The target was 8-oxo-dGTP diphosphatase from Bacillota, an enzyme that hydrolyses an oxidised nucleotide before it can enter DNA. The site was formed mostly by strands and their neighbouring loops, and mixed hydrophobic side chains with charged ones.

Target sequence: MSKSEKAVFTNMCMIYDDNGKILVQNRLNPNWAGVTFPGGHVNKDESFSYSVIREVYEETGLTIKSPELCGIKQFQNMEDERYIVLLYKTKKFEGELQSSQEGNVFWIQRKDLFNYNLANDFEKMLEVFESENISELYYHKEEETLQSKLL

The starting design was a 66-residue minibinder: DEEFKAYAREVVDRFNRGEIDLDELEDLLRDFLRDELGYSDEDIELIVNYIVLLIKVHEPFGVERR

Modelled complex:
Amino acid sequence: MSKSEKAVFTNMCMIYDDNGKILVQNRLNPNWAGVTFPGGHVNKDESFSYSVIREVYEETGLTIKSPELCGIKQFQNMEDERYIVLLYKTKKFEGELQSSQEGNVFWIQRKDLFNYNLANDFEKMLEVFESENISELYYHKEEETLQSKLL
Amino acid sequence: DEEFKAYAREVVDRFNRGEIDLDELEDLLRDFLRDELGYSDEDIELIVNYIVLLIKVHEPFGVERR
């Protein structure tokens, strides 16, 4: 019996500096509105690190370096695939901002983040990005609901 | 139910593409469960609410994922 499963790999990156700024994206699709971090799908035949560097460039115009894997977000999707968001952070970046069709990107002070309308479950993902003790945001079906754990 | 799963997949794809909003998605799923499959109102609400929760935790990178 096979131990394999179908999976979808995506990524997300918190880009920050020593002055308390973070780079955010405000999504343009109204069905998915809210402030979040840039990210995207991992392509076939690329490393996870290269994938997040590529996605950040495509979404923001910035070239990041040394992305650090903070953890993951994962759950079983409606297709019964393991859906994985690889959560990266870095303060090493170059270039000039350029928004994409995904959304407008801009710098904010981290302390002002909760003044914005945040994307769904973004608060929980911040725990993984910012806490050394937490490496996973896990959603699972429990009875008739979807429950989350920070692990 | 395989028939509902196939229908739900199509409806969620339309939502992800922005062709319908969340209210329209819910109505389409409720109508199918009630009219085509004869589910009770109670079961319909449990099923539809769970699908909406899954949608909300999904990361919609790139409008066209397919």
């Amino acid at each position: 019996m096979s131990k394999s499963e179908k999976a979808v790999f995506t990524n997300m990156c918190m880009i920050y500096d020593d002055n308390g700024k973070i780079l955010v994206q405000n999504r343009l699709n109204p069905n998915w509105a809210g402030v979040t971090f840039p990210g995207g799908h991992v392509n076939k035949d690329e490393s996870f690190s290269y994938s997040v560097i590529r996605e950040v460039y495509e979404e923001t115009g910035l070239t990041i370096k040394s992305p650090e894997l903070c953890g993951i977000k994962q759950f079983q999707n409606m297709e019964d695939e393991r859906y994985i968001v690889l959560l990266y952070k870095t303060k090493k970046f170059e270039g000039e901002l350029q928004s994409s069709q995904e959304g407008n990107v801009f710098w904010i002070q981290r302390k002002d983040l909760f003044n914005y309308n945040l994307a769904n479950d973004f608060e929980k993902m911040l725990e993984v990005f910012e806490s050394e003790n937490i490496s996973e945001l896990y959603y699972h079906k429990e009875e008739e609901t979807l429950q989350s754990k920070l692990l | 139910d395989e028939e509902f799963k196939a229908y739900a997949r199509e409806v969620v794809d339309r939502f992800n593409r922005g062709e319908i909003d969340l209210d329209e998605l819910e109505d389409l799923l409720r109508d199918f469960l009630r009219d085509e499959l004869g589910y009770s109102d109670e079961d319909i609400e449990l099923i539809v609410n769970y699908i909406v929760l899954l949608i909300k935790v999904h990361e919609p990178f790139g409008v066209e994922r397919r």

All structures and outcomes here came from computational prediction, not from measurement.

At the start, the binder's first helix lay against target Asn31, Trp32, Met78 and Glu79. Its third helix met target Phe75, Met78, Tyr139 and Leu146, and the following loop reached target Arg27, His41 and Lys73.

Adding F15W and P60A to this design was predicted to weaken binding. Binder Phe15, in the first helix, had rested against target Asn31 and Trp32, and binder Pro60, in the loop, against target Arg27 and Trp32. The variant could not be placed reliably, so its contacts were unknown.

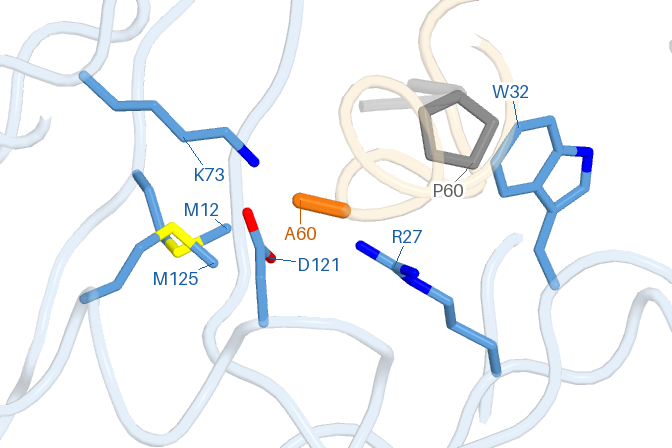
P60A, overlaid on the earlier pose near target Arg27 and Trp32, with the old side chain gray, the new one orange and target residues blue. Only one of the repeated predictions is pictured each time, with dashes for its possible hydrogen bonds; the description keeps to bonds found in a majority of the models.

With R9H, L54W and P60L in place, the binder was expected to bind worse. The original side chains had touched target Glu79, the Met78 and Leu146 patch, and Arg27 and Trp32, respectively. No dependable pose emerged, and no single swap could be blamed.

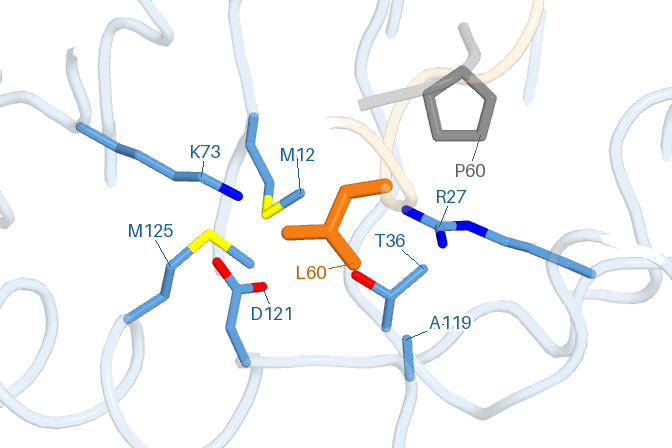
P60L, overlaid on the earlier pose near target Arg27, Lys73 and Met125.

Next came G18Q and I20H, which greatly lowered predicted affinity. Both lay in the binder loop beside target Asn31, where Ile20 had made a backbone hydrogen bond. Glycine permits turns that other residues resist, so the loop may have been strained, though the pose was too uncertain to tell.

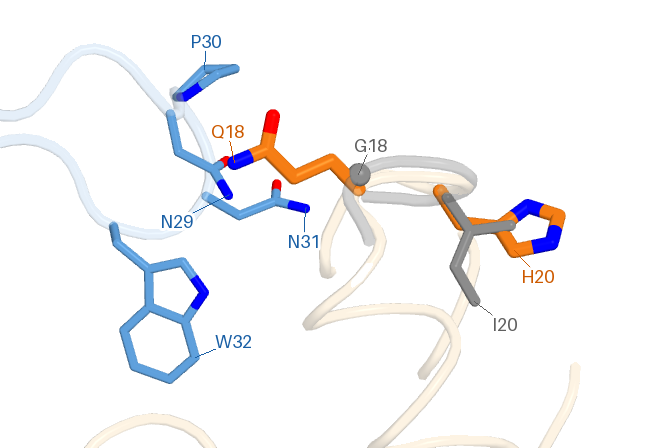
G18Q and I20H, overlaid on the earlier pose beside target Asn31 and Trp32.

Adding A8R and V63E was predicted to tighten binding, and this variant became the running best. In the binder's first helix, Ala8 had only grazed target Met78. Arg8 packed against it, hydrogen-bonded to its backbone and formed a salt bridge with target Glu79. Binder position 63 stayed peripheral, so arginine seemed the likelier contributor, although the swaps were not separated.

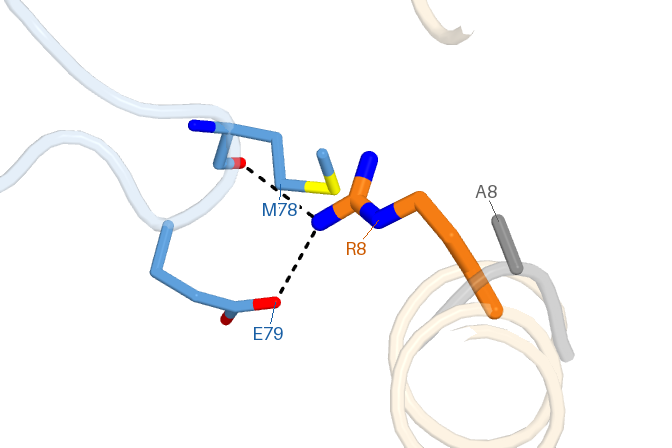
A8R beside target Met78 and Glu79.

With L46M and V57Y in the third helix, modelled binding was worse. Binder Met46 largely lost leucine's contact with target Glu144. Binder Tyr57 left target Phe75 for Asp121, while binder Glu59 lost its salt bridge to target Lys73, suggesting that the large ring disturbed its neighbours.

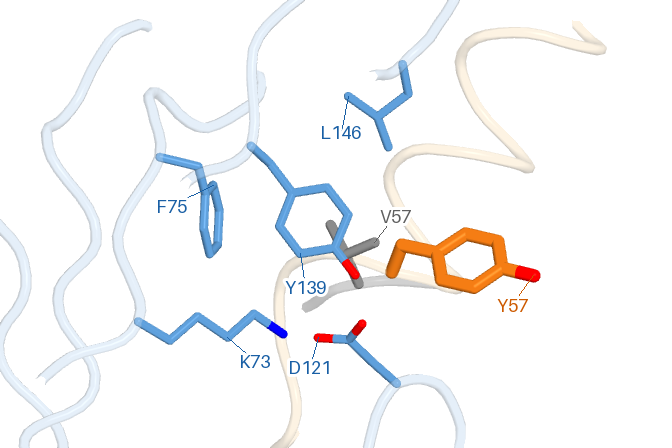
V57Y among target Lys73, Phe75, Asp121 and Tyr139.

The next pair, L54H and E59F, lowered predicted affinity. Binder His54 kept leucine's partners. Binder Phe59 found hydrophobic company in target Met12 and Met125, but gave up glutamate's salt bridges to target Arg27 and Lys73. Packing probably could not replace that charge pairing, though the more polar histidine may also have cost something.

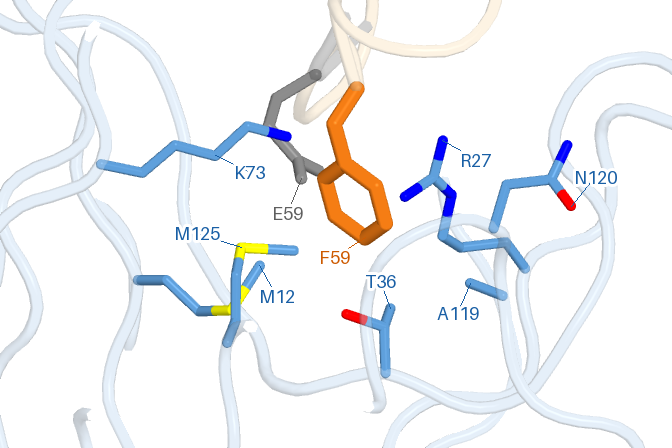
E59F among target Met12, Arg27, Lys73 and Met125.

Adding I20L, H58I and F61T was expected to weaken binding. Among these binder loop residues, Leu20 kept its backbone bond and Ile58 added contact with target Phe75. Thr61 hydrogen-bonded to target His41 but lost the ring's packing against target Met12 and Gly39, perhaps because threonine covered too little surface.

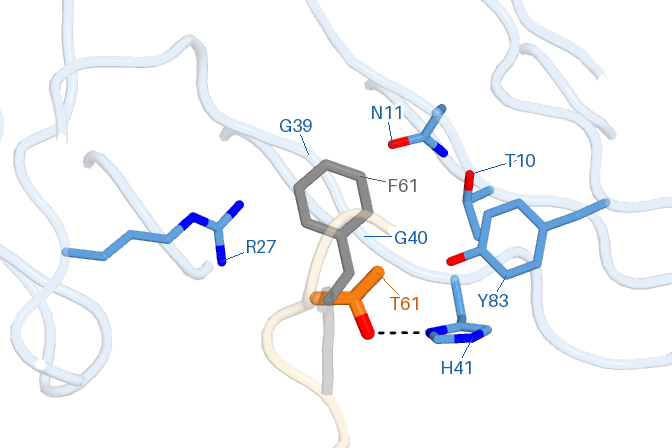
F61T near target Thr10, Gly39, Gly40 and His41.

With R8W and P60L, predicted binding was far worse, and the pose shifted. Binder Trp8 still touched target Met78 and Glu79, but without arginine's polar bonds. Binder Leu60 moved to target Thr10 and His41, and binder Glu59 lost its salt bridge to target Arg27.

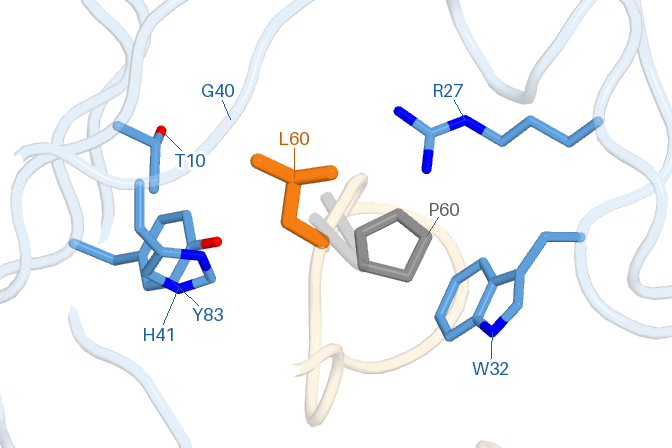
P60L with target Thr10, Arg27, Trp32 and His41.

Then came N16D, Y50F and I55L, which left predicted affinity about level and were not kept. Binder Asp16 lost a hydrogen bond to target Trp32, binder Phe50 held target Lys141 and Leu146 but not Thr145, and binder Leu55 traded target Trp32 for Met78. Neither that hydrogen bond nor the tyrosine hydroxyl appeared essential.

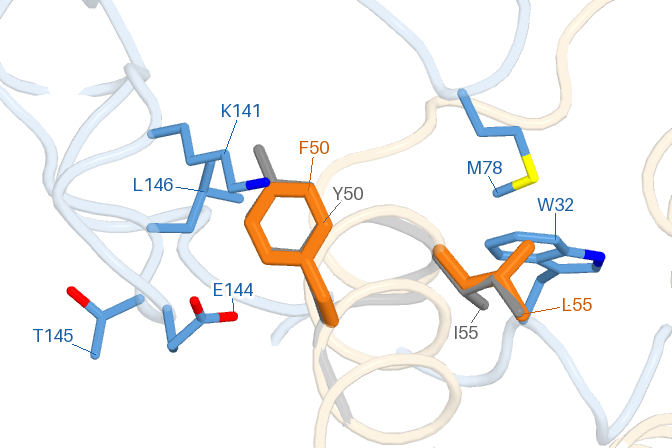
Y50F and I55L with target Trp32, Met78, Lys141 and Leu146.

Adding F15Q and I55D was predicted to make binding much weaker, and left no trustworthy pose. Both original binder residues had leaned on target Trp32. An amide and a carboxylate were presumably poor substitutes around that broad aromatic ring.

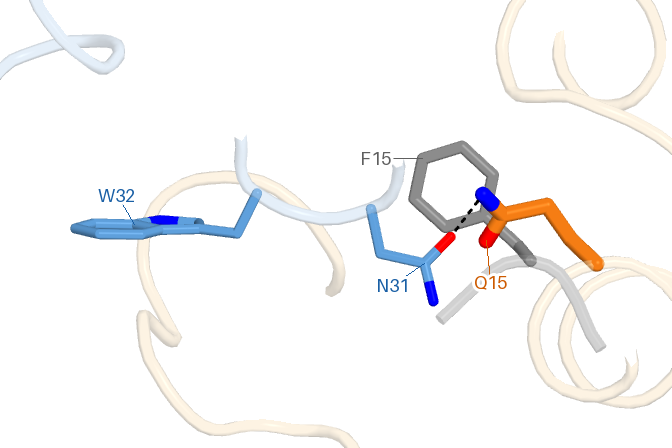
F15Q with target Asn31 and Trp32.

With L54I and V57Y in place, the binder was expected to bind far worse. Binder Ile54 kept its partners and added target Phe75, while binder Tyr57 again exchanged Phe75 for target Asp121. The repetition cast suspicion on tyrosine, though isoleucine also suits helices less well than leucine.

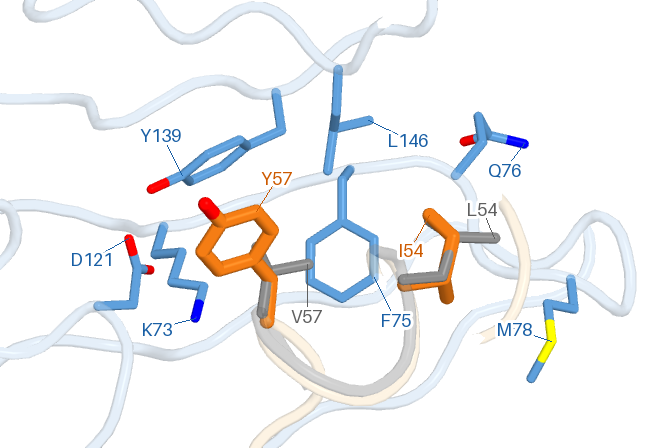
V57Y and L54I among target Phe75, Met78, Asp121 and Leu146.

The following variant carried R8M and E63N. Computed affinity hardly changed, so the running best stood. Binder Met8 lay against target Met78 without arginine's polar bonds, and binder Asn63 only brushed target His41. A long, flexible side chain may have sufficed at position 8, or new packing elsewhere compensated.

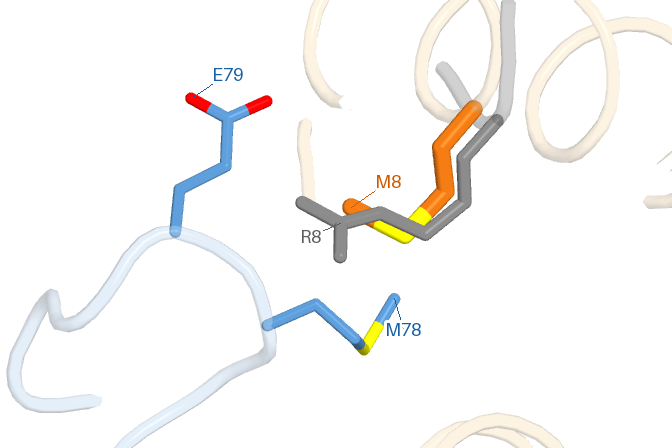
R8M beside target Met78 and Glu79.

Adding R8Y and L54P was predicted to weaken binding sharply, with no reliable placement. Tyrosine removed the charge facing target Glu79. Proline, lacking a backbone amide hydrogen, may have disrupted the third helix where binder Leu54 had met target Met78 and Leu146.

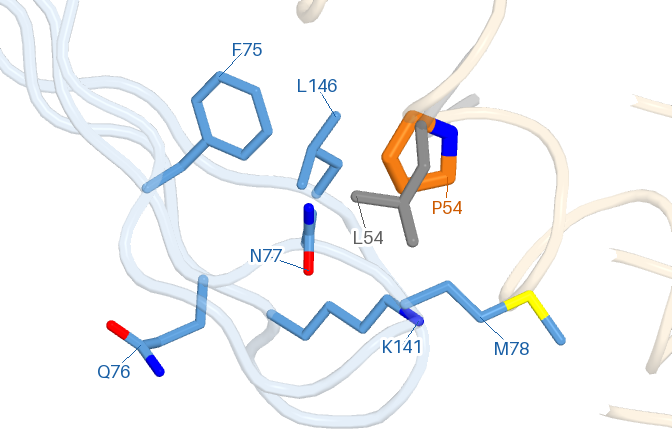
L54P with target Phe75, Met78 and Leu146.

With R8A and I51L, modelled binding was worse. Both new side chains still touched target Met78, but binder Ala8 lost the hydrogen bond and salt bridge. Shortening arginine seemed a likelier cause than the conservative swap in the third helix.

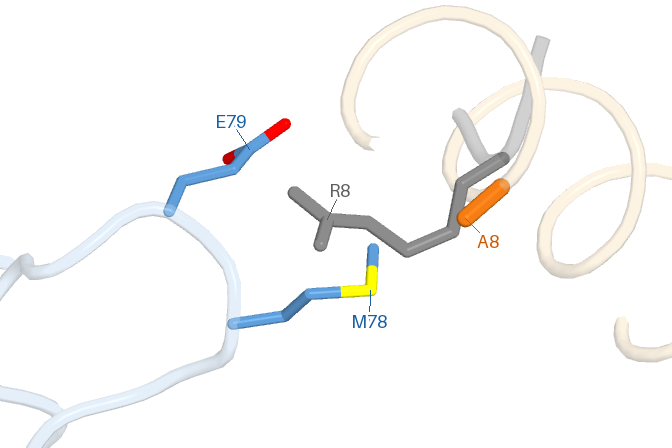
R8A beside target Met78 and Glu79.

Next were L53Q and V57A, which raised predicted affinity and joined the running best. In the third helix, binder Gln53 preserved leucine's packing and added a hydrogen bond to the backbone of target Leu146. Binder Ala57 released Leu146 but kept target Phe75, Tyr139 and the backbone bond to Lys73. The new bond, the smaller side chain or both may have helped.

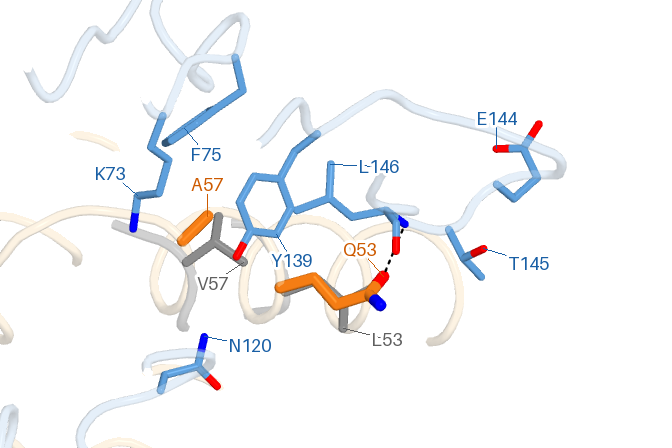
V57A and L53Q among target Phe75, Tyr139, Thr145 and Leu146.

Adding L22E, I51L and P60G was predicted to tighten binding, and all were kept. Binder Glu22, in the second helix, remained marginal to target Asn31. Binder Leu51 eased away from target Met78, and binder Gly60 gave up proline's packing on target Arg27 and Trp32. These contacts did not explain the gain. Glycine's flexibility may have let neighbours settle, since binder Leu54 gained target Asn77, and binder Ile55 and His58 gained target Met78.

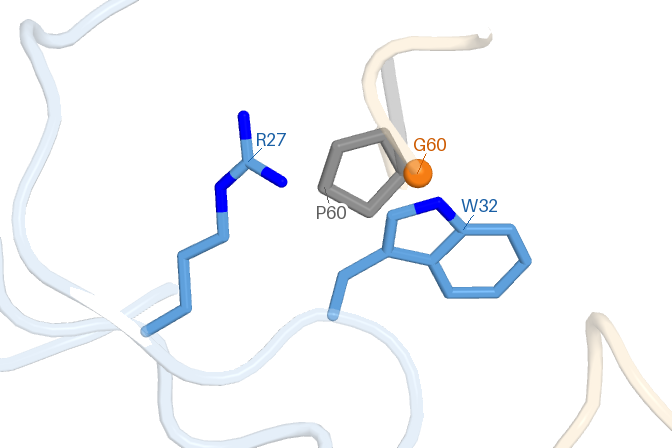
P60G beside target Arg27 and Trp32.

This variant was the overall best, carrying A8R, L22E, I51L, L53Q, V57A, P60G and V63E. It was predicted to bind far better than the start, with a confidently modelled interface.

Final sequence: DEEFKAYRREVVDRFNRGEIDEDELEDLLRDFLRDELGYSDEDIELIVNYLVQLIKAHEGFGEERR

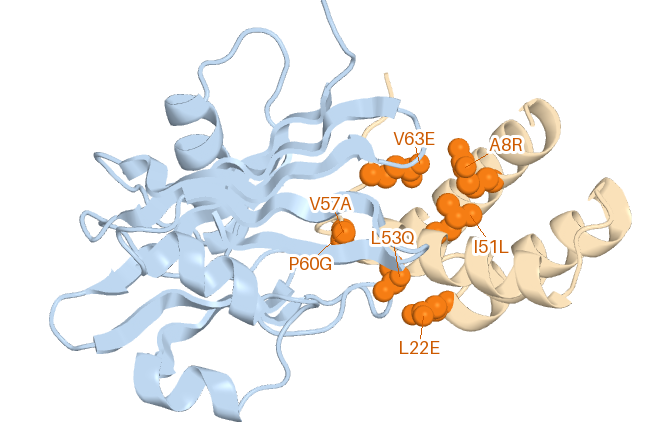
The final complex, with the target pale blue, the binder pale orange and side chains that differ from the start as orange spheres.

The predictions favored a hydrophobic interface supported by polar bonds, although grouped swaps left individual preferences tentative. Binder Phe15 and Ile55 covered target Trp32, binder Leu54 joined target Phe75, Met78 and Leu146, and aromatic rings at binder positions 50 and 61 lay against target Lys141 and Gly39, respectively. The favored polar partners were binder Glu59 for target Arg27 and Lys73, and binder Gln53 for the backbone of target Leu146. Binder position 8 suited a long, flexible side chain beside target Met78, position 57 a small one, and position 60 glycine. The predictions argued against polar replacements at binder positions 15 and 55, proline at 54, tyrosine at 57, leucine at 60 and losing the negative charge at 59.